# Shaping an antibody Fv against a molybdopterin converting factor subunit

The starting design is an antibody Fv, a heavy-chain (HC) and a light-chain (LC) variable domain, with no reliably predicted position on its target. That target is the small subunit of molybdopterin converting factor from Archaeoglobales.

Target sequence: MRCTLELFATLREKYRVKKLDVEFEGDLHDFFVSASRILGEEFLNDVYSNFEERIFRDDRLITVNGRNLKDIKGIPQLKDGDLIAVFPPVAGG

Starting design: VH: QVQLVQSGSEVKKPGASVKVSCKASGYTDTDTLISWVRQAPGQGLEWMGWIIPESGVTKYGNNLQGRVTVTTDTSTATAYMEVRSLTSDDTAVYYCARTPLESDDNDGLVWGQGTLVTVSS VL: DVVMTQSPLSLPVTLGQPASISCRSSQSVVSKYGSKVLNWFQQRPGQSPRRLIYKASNRASGVPDRFSGSGSGTTFTLKISRVEAEDVGIYYCMQYLSAPYTFGQGTKVEIK

All structures and substitution effects here are inferred from computed predictions, not measured. Numbering runs sequentially along each chain, without an antibody scheme. Binder residues carry HC or LC, and unprefixed residues belong to the target. Each step is compared with the baseline, the best design up to that point.

## HC D31G + E102V

Does HC D31G + E102V make the predicted association less stable? Yes, it becomes less stable. The substitutions remove negative charges from CDR-H1 and CDR-H3. Neither version settles into a dependable pose, so contacts cannot explain the decline. The starting design remains the baseline.

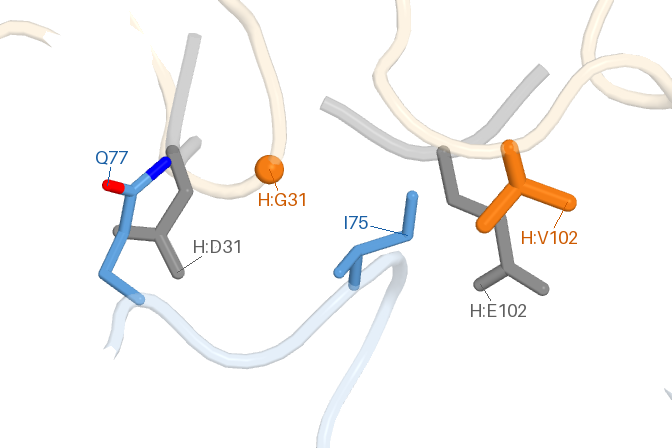
HC D31G + E102V near Ile75 and Gln77, with the old binder laid onto the new pose, old side chains in gray, new ones in orange and target residues in blue. The close-ups each come from a single predicted structure, whose polar contacts are dashed; the discussion ignores those that don't recur across predictions.

## LC N39Y

Does LC N39Y leave predicted binding unchanged? No, it goes down. A small amide in CDR-L1 becomes a large aromatic ring, but the binder's placement is still too uncertain to show why that hurts. LC Asn39 stays.

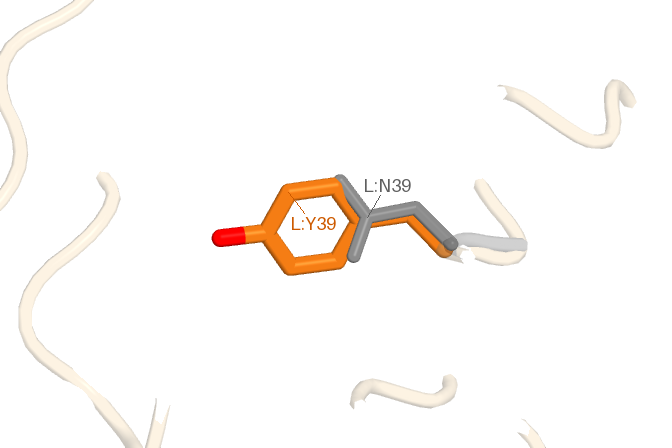
LC N39Y, with the old binder laid onto the new pose and no target residue near enough to draw.

## HC L109G

Is there any binding benefit from HC L109G? Yes, a large predicted benefit. The Fv now takes a defined pose, although HC Gly109 makes no consistent contact with the target. The effect is probably indirect: removing the leucine side chain may free space or let CDR-H3 bend differently, allowing the target's C-terminal tail, Pro88 to Gly93, to settle among the binder's loops. This design becomes the baseline.

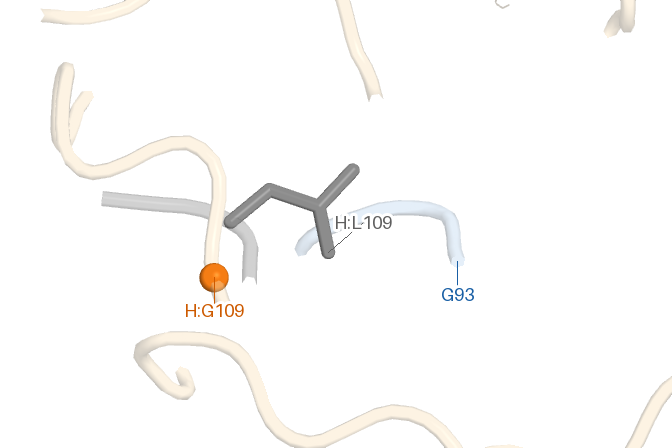
HC L109G, shown with Gly93.

## HC L33P + S103A

For HC L33P + S103A, is the prediction a gain, a loss or a wash? A large loss. In the baseline, HC Leu33 in CDR-H1 rests against Val90 and Ala91. HC Ser103 in CDR-H3 lies against Pro89 and Ala91, hydrogen-bonding to the Pro89 backbone through both its side chain and its own backbone.

Proline constrains the loop, alanine lacks the hydroxyl, and the pose becomes uncertain. Either change could be responsible, and neither is kept.

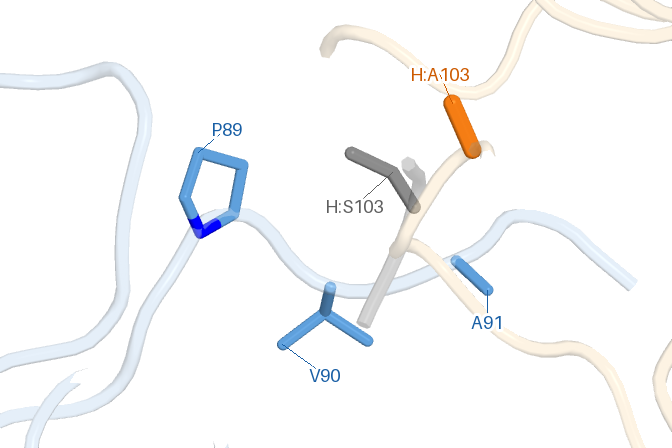
HC S103A beside Pro89, Val90 and Ala91, with the variant laid onto the earlier pose.

## HC S35R + LC Y101S

Could HC S35R + LC Y101S boost binding? No, predicted binding falls sharply. HC Ser35 in CDR-H1 sits against Gly93, while LC Tyr101 in CDR-L3 grazes Gly92. With both replaced, the binder loses its defined position. Arginine may crowd the end of the tail, or serine may leave it poorly enclosed. The baseline stands.

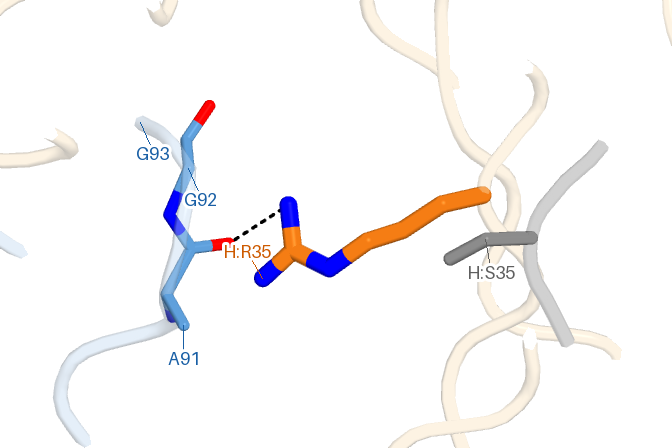
HC S35R near Ala91, Gly92 and Gly93.

## LC Y33E

Does LC Y33E leave predicted affinity intact? Yes, it is about the same. Like the tyrosine, this CDR-L1 glutamate contacts Ser49, Arg57 and Asp59. It adds a hydrogen bond to the Asp58 backbone but brings negative charge close to Asp59. Elsewhere, LC Lys32 meets Asp58 and HC Glu102 loses its bond to the Thr10 backbone. These effects plausibly cancel, and the baseline keeps tyrosine.

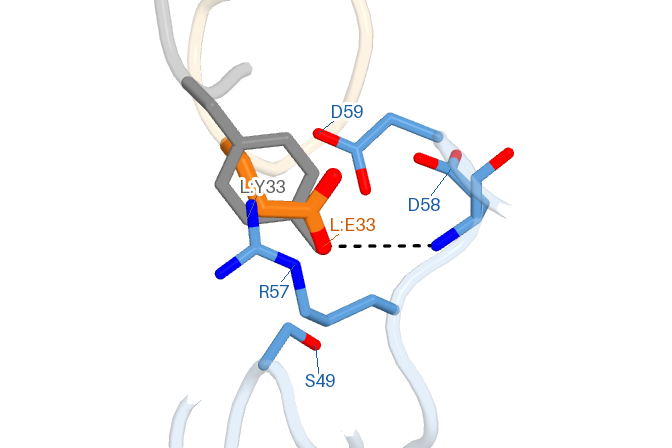
LC Y33E among Ser49, Arg57, Asp58 and Asp59.

## HC L33S

Does HC L33S make the modelled association less stable? Yes, much less stable. Small, polar serine replaces the leucine that covers Val90 and Ala91, and no reliable pose remains. This nonpolar stretch of tail seems to need a substantial hydrophobic partner, which would also fit the earlier loss involving proline. HC Leu33 is retained.

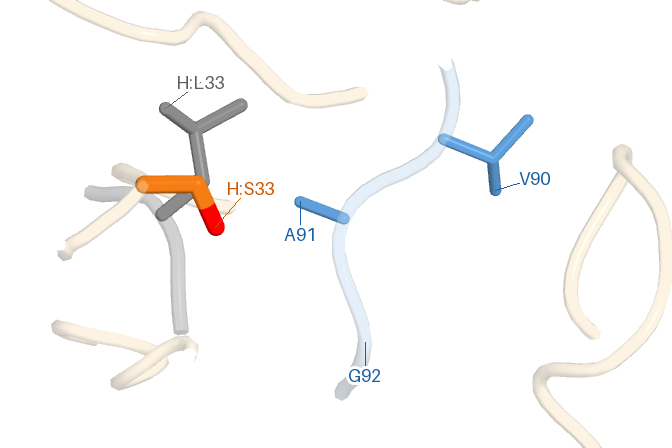
HC L33S beside Val90, Ala91 and Gly92.

## HC D31G

Does HC D31G on its own leave predicted binding unchanged? No, it drops steeply. In the baseline, HC Asp31 contacts Ala9 and forms a salt bridge with Arg12. With glycine there, the pose is no longer well defined. The cause could be the missing contacts or a more flexible CDR-H1. The aspartate stays.

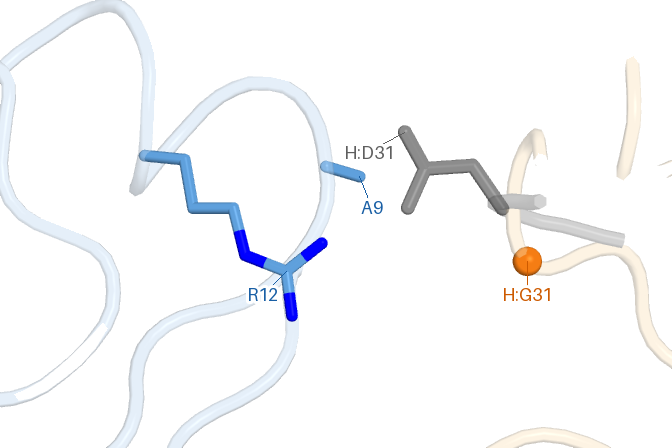
HC D31G near Ala9 and Arg12, with the variant laid onto the earlier pose.

## HC L101Q

Does HC L101Q bring any binding benefit? None, it is a major predicted liability. HC Leu101 in CDR-H3 nestles among Phe8, Phe87 and Val90 and makes a backbone-to-backbone hydrogen bond with Ala91. Glutamine is similar in size, but its polar amide is probably a poor match for that hydrophobic patch. The placement becomes unreliable, and leucine is kept.

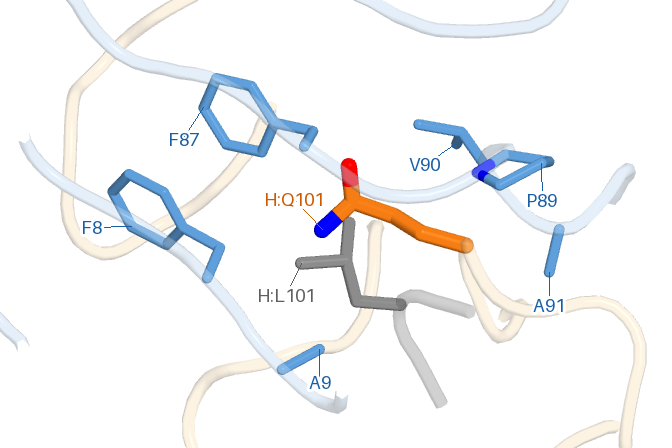
HC L101Q near Phe8, Phe87, Val90 and Ala91, with the variant laid onto the earlier pose.

## HC K59L + LC V37F

Is HC K59L + LC V37F a predicted gain, loss or wash? A gain. In CDR-H2, HC Leu59 only brushes Asn68, as the lysine did. In CDR-L1, LC Phe37 reaches Asp59 and Pro89, where valine had no lasting contact. Aromatic rings pair well with proline, which may help, though neither substitution is tested alone.

HC Trp50 also meets Leu61, HC Val57 meets Phe87, and HC Leu33 shifts from Ala91 to Gly92. LC Tyr33 leaves Asp59, and HC Asp31 loses its salt bridge to Arg12, so that bridge appears dispensable. Both substitutions enter the baseline.

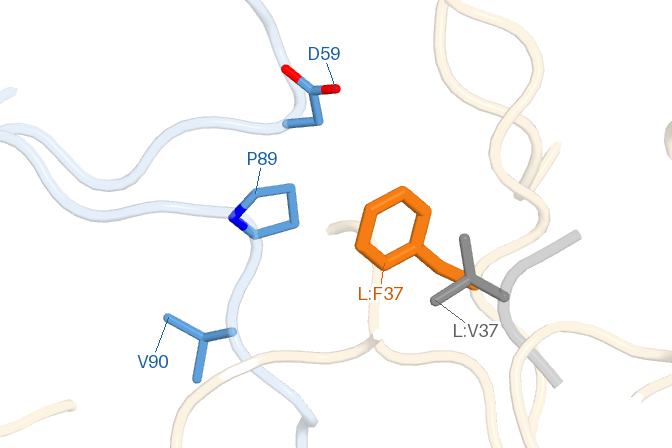
LC V37F beside Asp59, Pro89 and Val90.

## HC S35Y + LC N39I

Could HC S35Y + LC N39I strengthen binding? No, it is predicted to weaken it. HC Ser35 lightly touches Gly92 and Gly93, whereas tyrosine presses against both and hydrogen-bonds to the Gly92 backbone. LC Ile39 contacts Gly92, replacing asparagine's faint contacts with Ala91 and Gly93.

However, HC Leu33 and LC Tyr101 both lose Gly92. The added bulk may displace existing partners of the tail, and the baseline is unchanged.

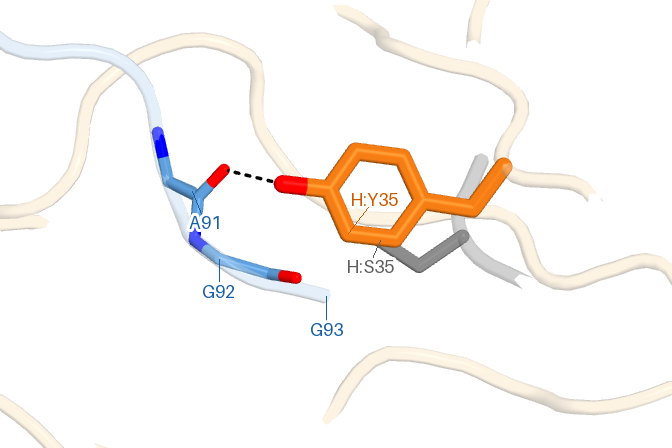
HC S35Y with Ala91, Gly92 and Gly93.

## HC L101F + LC Y101R

Does HC L101F + LC Y101R leave predicted affinity intact? No, it drops greatly. HC Phe101 spreads over Phe8, Ala9, Phe87 and Pro88 but gives up leucine's Val90 contact and backbone bond to Ala91. LC Arg101 keeps the Gly92 contact and bonds to the Val90 and Ala91 backbones, while HC Ser103 loses its bonds to Pro89.

The HC Asp31 bridge to Arg12 returns, yet the new contacts apparently cannot replace CDR-H3's hold on the tail backbone. Neither substitution is carried forward.

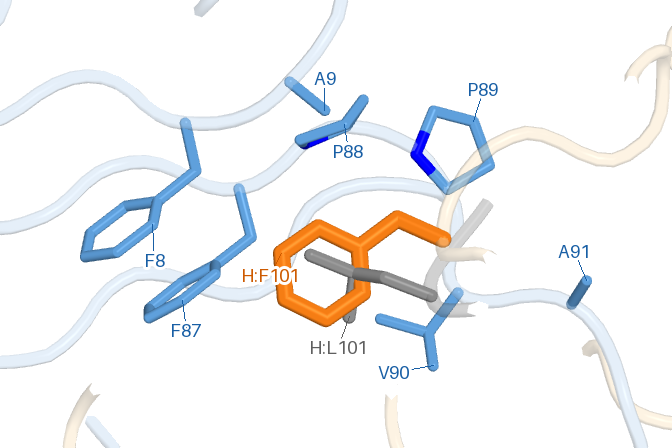
HC L101F among Phe8, Ala9, Phe87 and Pro88 to Ala91.

## LC Y33G

Does LC Y33G make the predicted association less stable? No, stability is about the same. Glycine gives up the tyrosine's contacts with Ser49 and Arg57, while LC Ser31 gains a hydrogen bond to Asp59 and a few HC contacts shift. Together with the glutamate result, this suggests a tolerant position where the ring adds little. The baseline stays as it is.

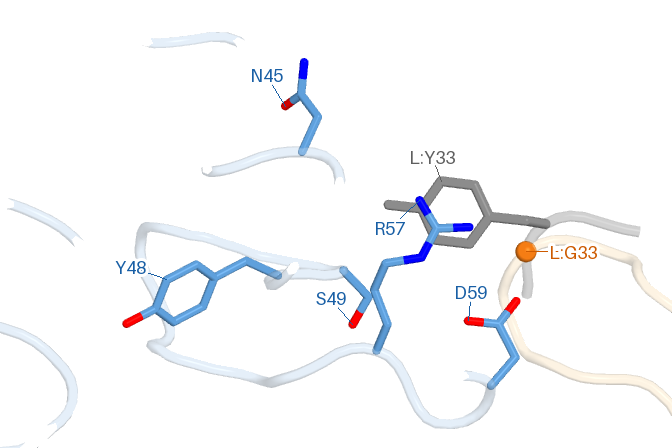
LC Y33G near Ser49, Arg57 and Asp59.

## HC L101V + LC Y96T

Does HC L101V + LC Y96T leave modelled binding unchanged? No, it goes far down. The shorter HC Val101 still reaches Val90 but lacks the backbone bond to Ala91. In CDR-L3, LC Tyr96 lies against Ala91 and Gly92, whereas threonine only skims Val90 and Gly92.

HC Glu102 also loses Pro88, and HC Ser103 loses its side-chain bond to Pro89. The smaller residues probably loosen the fit around the tail, though their separate effects are unknown. Both are discarded.

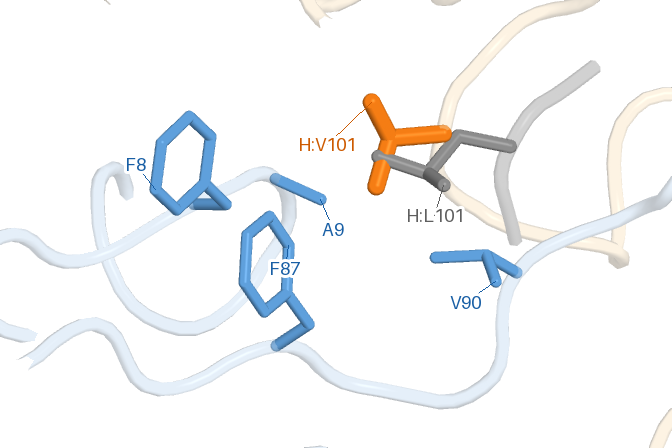
HC L101V with Phe8, Ala9, Phe87 and Val90.

## HC S55T + LC S31D

Is there a binding benefit from HC S55T + LC S31D? No, the pair is a serious predicted liability. In CDR-H2, threonine preserves serine's contact with Phe8. In CDR-L1, LC Ser31 sits lightly against Asp58 and Asp59, and aspartate puts a like charge next to Asp59. LC Lys32 also loses its backbone hydrogen bond to Asp58. Repulsion is a plausible cause, although the threonine may contribute. Both serines remain.

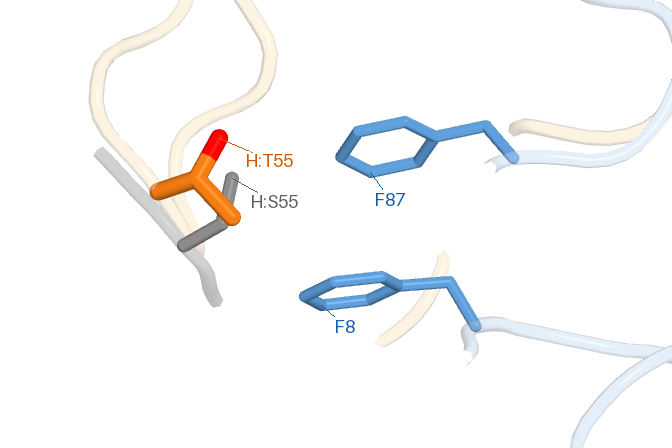
HC S55T beside Phe8 and Phe87.

## LC Y33E + S35R

Does LC Y33E + S35R come out as a gain, a loss or a wash? A predicted gain. LC Glu33 keeps the contacts with Ser49 and Arg57 and bonds to the Asp58 and Asp59 backbones, despite the nearby like charge. Farther along CDR-L1, LC Arg35 contacts Pro89 and forms a salt bridge with Asp59, where serine had no regular partner. These additions seem to outweigh losses such as the HC Ser103 side-chain bond to Pro89.

Arginine may offset the repulsion between the acids. LC Y33E alone was neutral, but on an earlier baseline, so the credit stays with the pair. Both join the baseline.

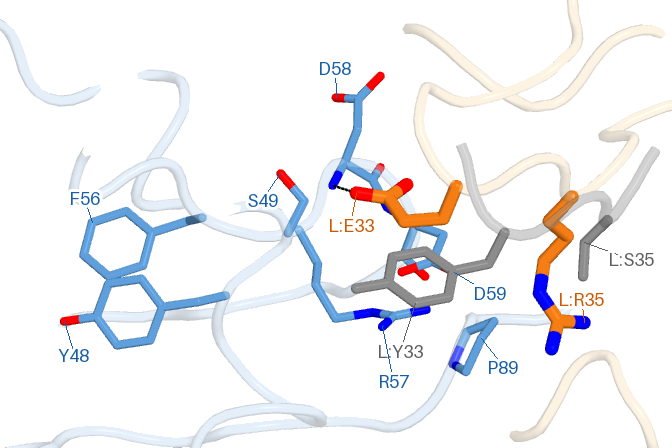
LC Y33E + S35R around Ser49, Arg57, Asp58, Asp59 and Pro89.

## HC S103E

Could HC S103E boost binding? Yes, the prediction improves. Glutamate preserves the contact and backbone-to-backbone bond with Pro89, and its longer side chain also reaches Ala91. LC Glu33 gains a hydrogen bond to Ser49, while HC Trp50 loses Val90 and HC Glu102 loses its bond to the Thr10 backbone. No new salt bridge appears, so added reach may matter more than charge. This becomes the baseline.

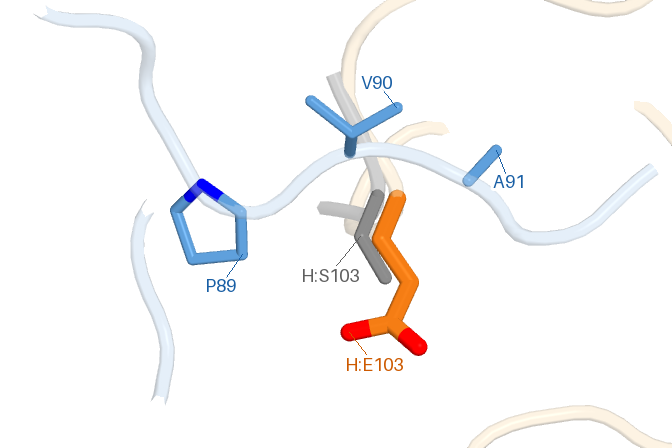
HC S103E alongside Pro89, Val90 and Ala91.

## HC E54G + LC S31R

Does HC E54G + LC S31R leave predicted affinity intact? No, it falls a long way. HC Glu54 in CDR-H2 rests on Phe8 and forms a salt bridge with Arg12, and glycine does neither. LC Arg31 gains a salt bridge with Asp58 but loses serine's Asp59 contact and approaches the positive Lys70.

HC Glu103 also loses its packing against Pro89, and LC Glu33 loses Arg57 and its bond to Ser49. Either substitution could drive the decline, and the baseline holds.

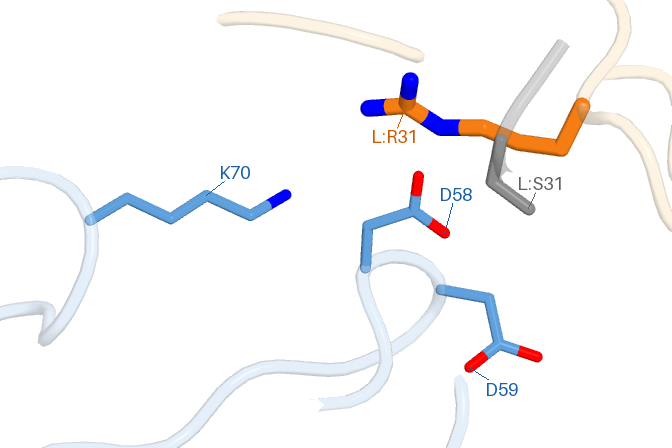
LC S31R near Asp58, Asp59 and Lys70.

## The best design and what the target favors

The best design carries HC K59L + S103E + L109G and LC Y33E + S35R + V37F. It is predicted to bind far better than the starting design, with a confidently modelled interface.

Final design: VH: QVQLVQSGSEVKKPGASVKVSCKASGYTDTDTLISWVRQAPGQGLEWMGWIIPESGVTLYGNNLQGRVTVTTDTSTATAYMEVRSLTSDDTAVYYCARTPLEEDDNDGGVWGQGTLVTVSS VL: DVVMTQSPLSLPVTLGQPASISCRSSQSVVSKEGRKFLNWFQQRPGQSPRRLIYKASNRASGVPDRFSGSGSGTTFTLKISRVEAEDVGIYYCMQYLSAPYTFGQGTKVEIK

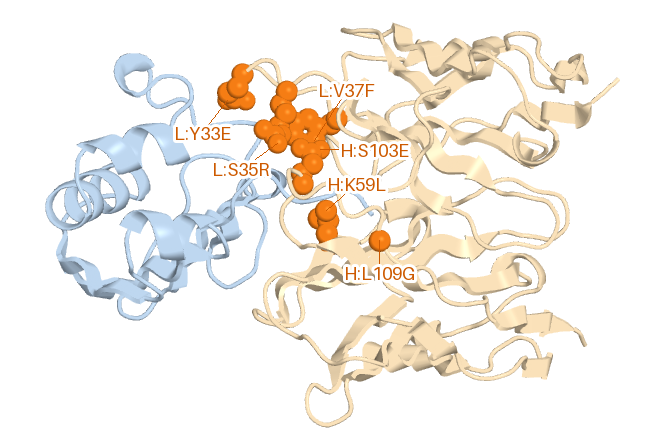
The final complex, with the target in pale blue, the binder in pale orange and side chains that differ from the start as orange spheres.

The predictions favor a binder that encloses the target's C-terminal tail and hydrogen-bonds to its backbone. HC Leu101 and HC Glu103 bond to Ala91 and Pro89, while HC Leu33 covers Val90 and Ala91. LC Tyr96 and LC Tyr101 line Gly92. Leucine is the preferred side chain among those tried at HC 33 and HC 101, and glycine at HC 109 appears to enable the pose.

Beside the tail, the favored arrangement has HC Glu54 pairing with Arg12, HC Asp31 against Ala9 and HC Ser55 against Phe8. At the acidic Asp58–Asp59 loop, it has a small LC Ser31, a positive LC Arg35 and an aromatic LC Phe37, with room for variety at LC 33.

The predictions argue against polar replacements for the two key leucines and against glycine at HC 31. On weaker evidence from paired substitutions, they also discourage bulk at HC 35, charge at LC 31, removal of HC Glu54 and replacement of the CDR-L3 tyrosines. Extra contacts are not favored when they cost the hold on the tail.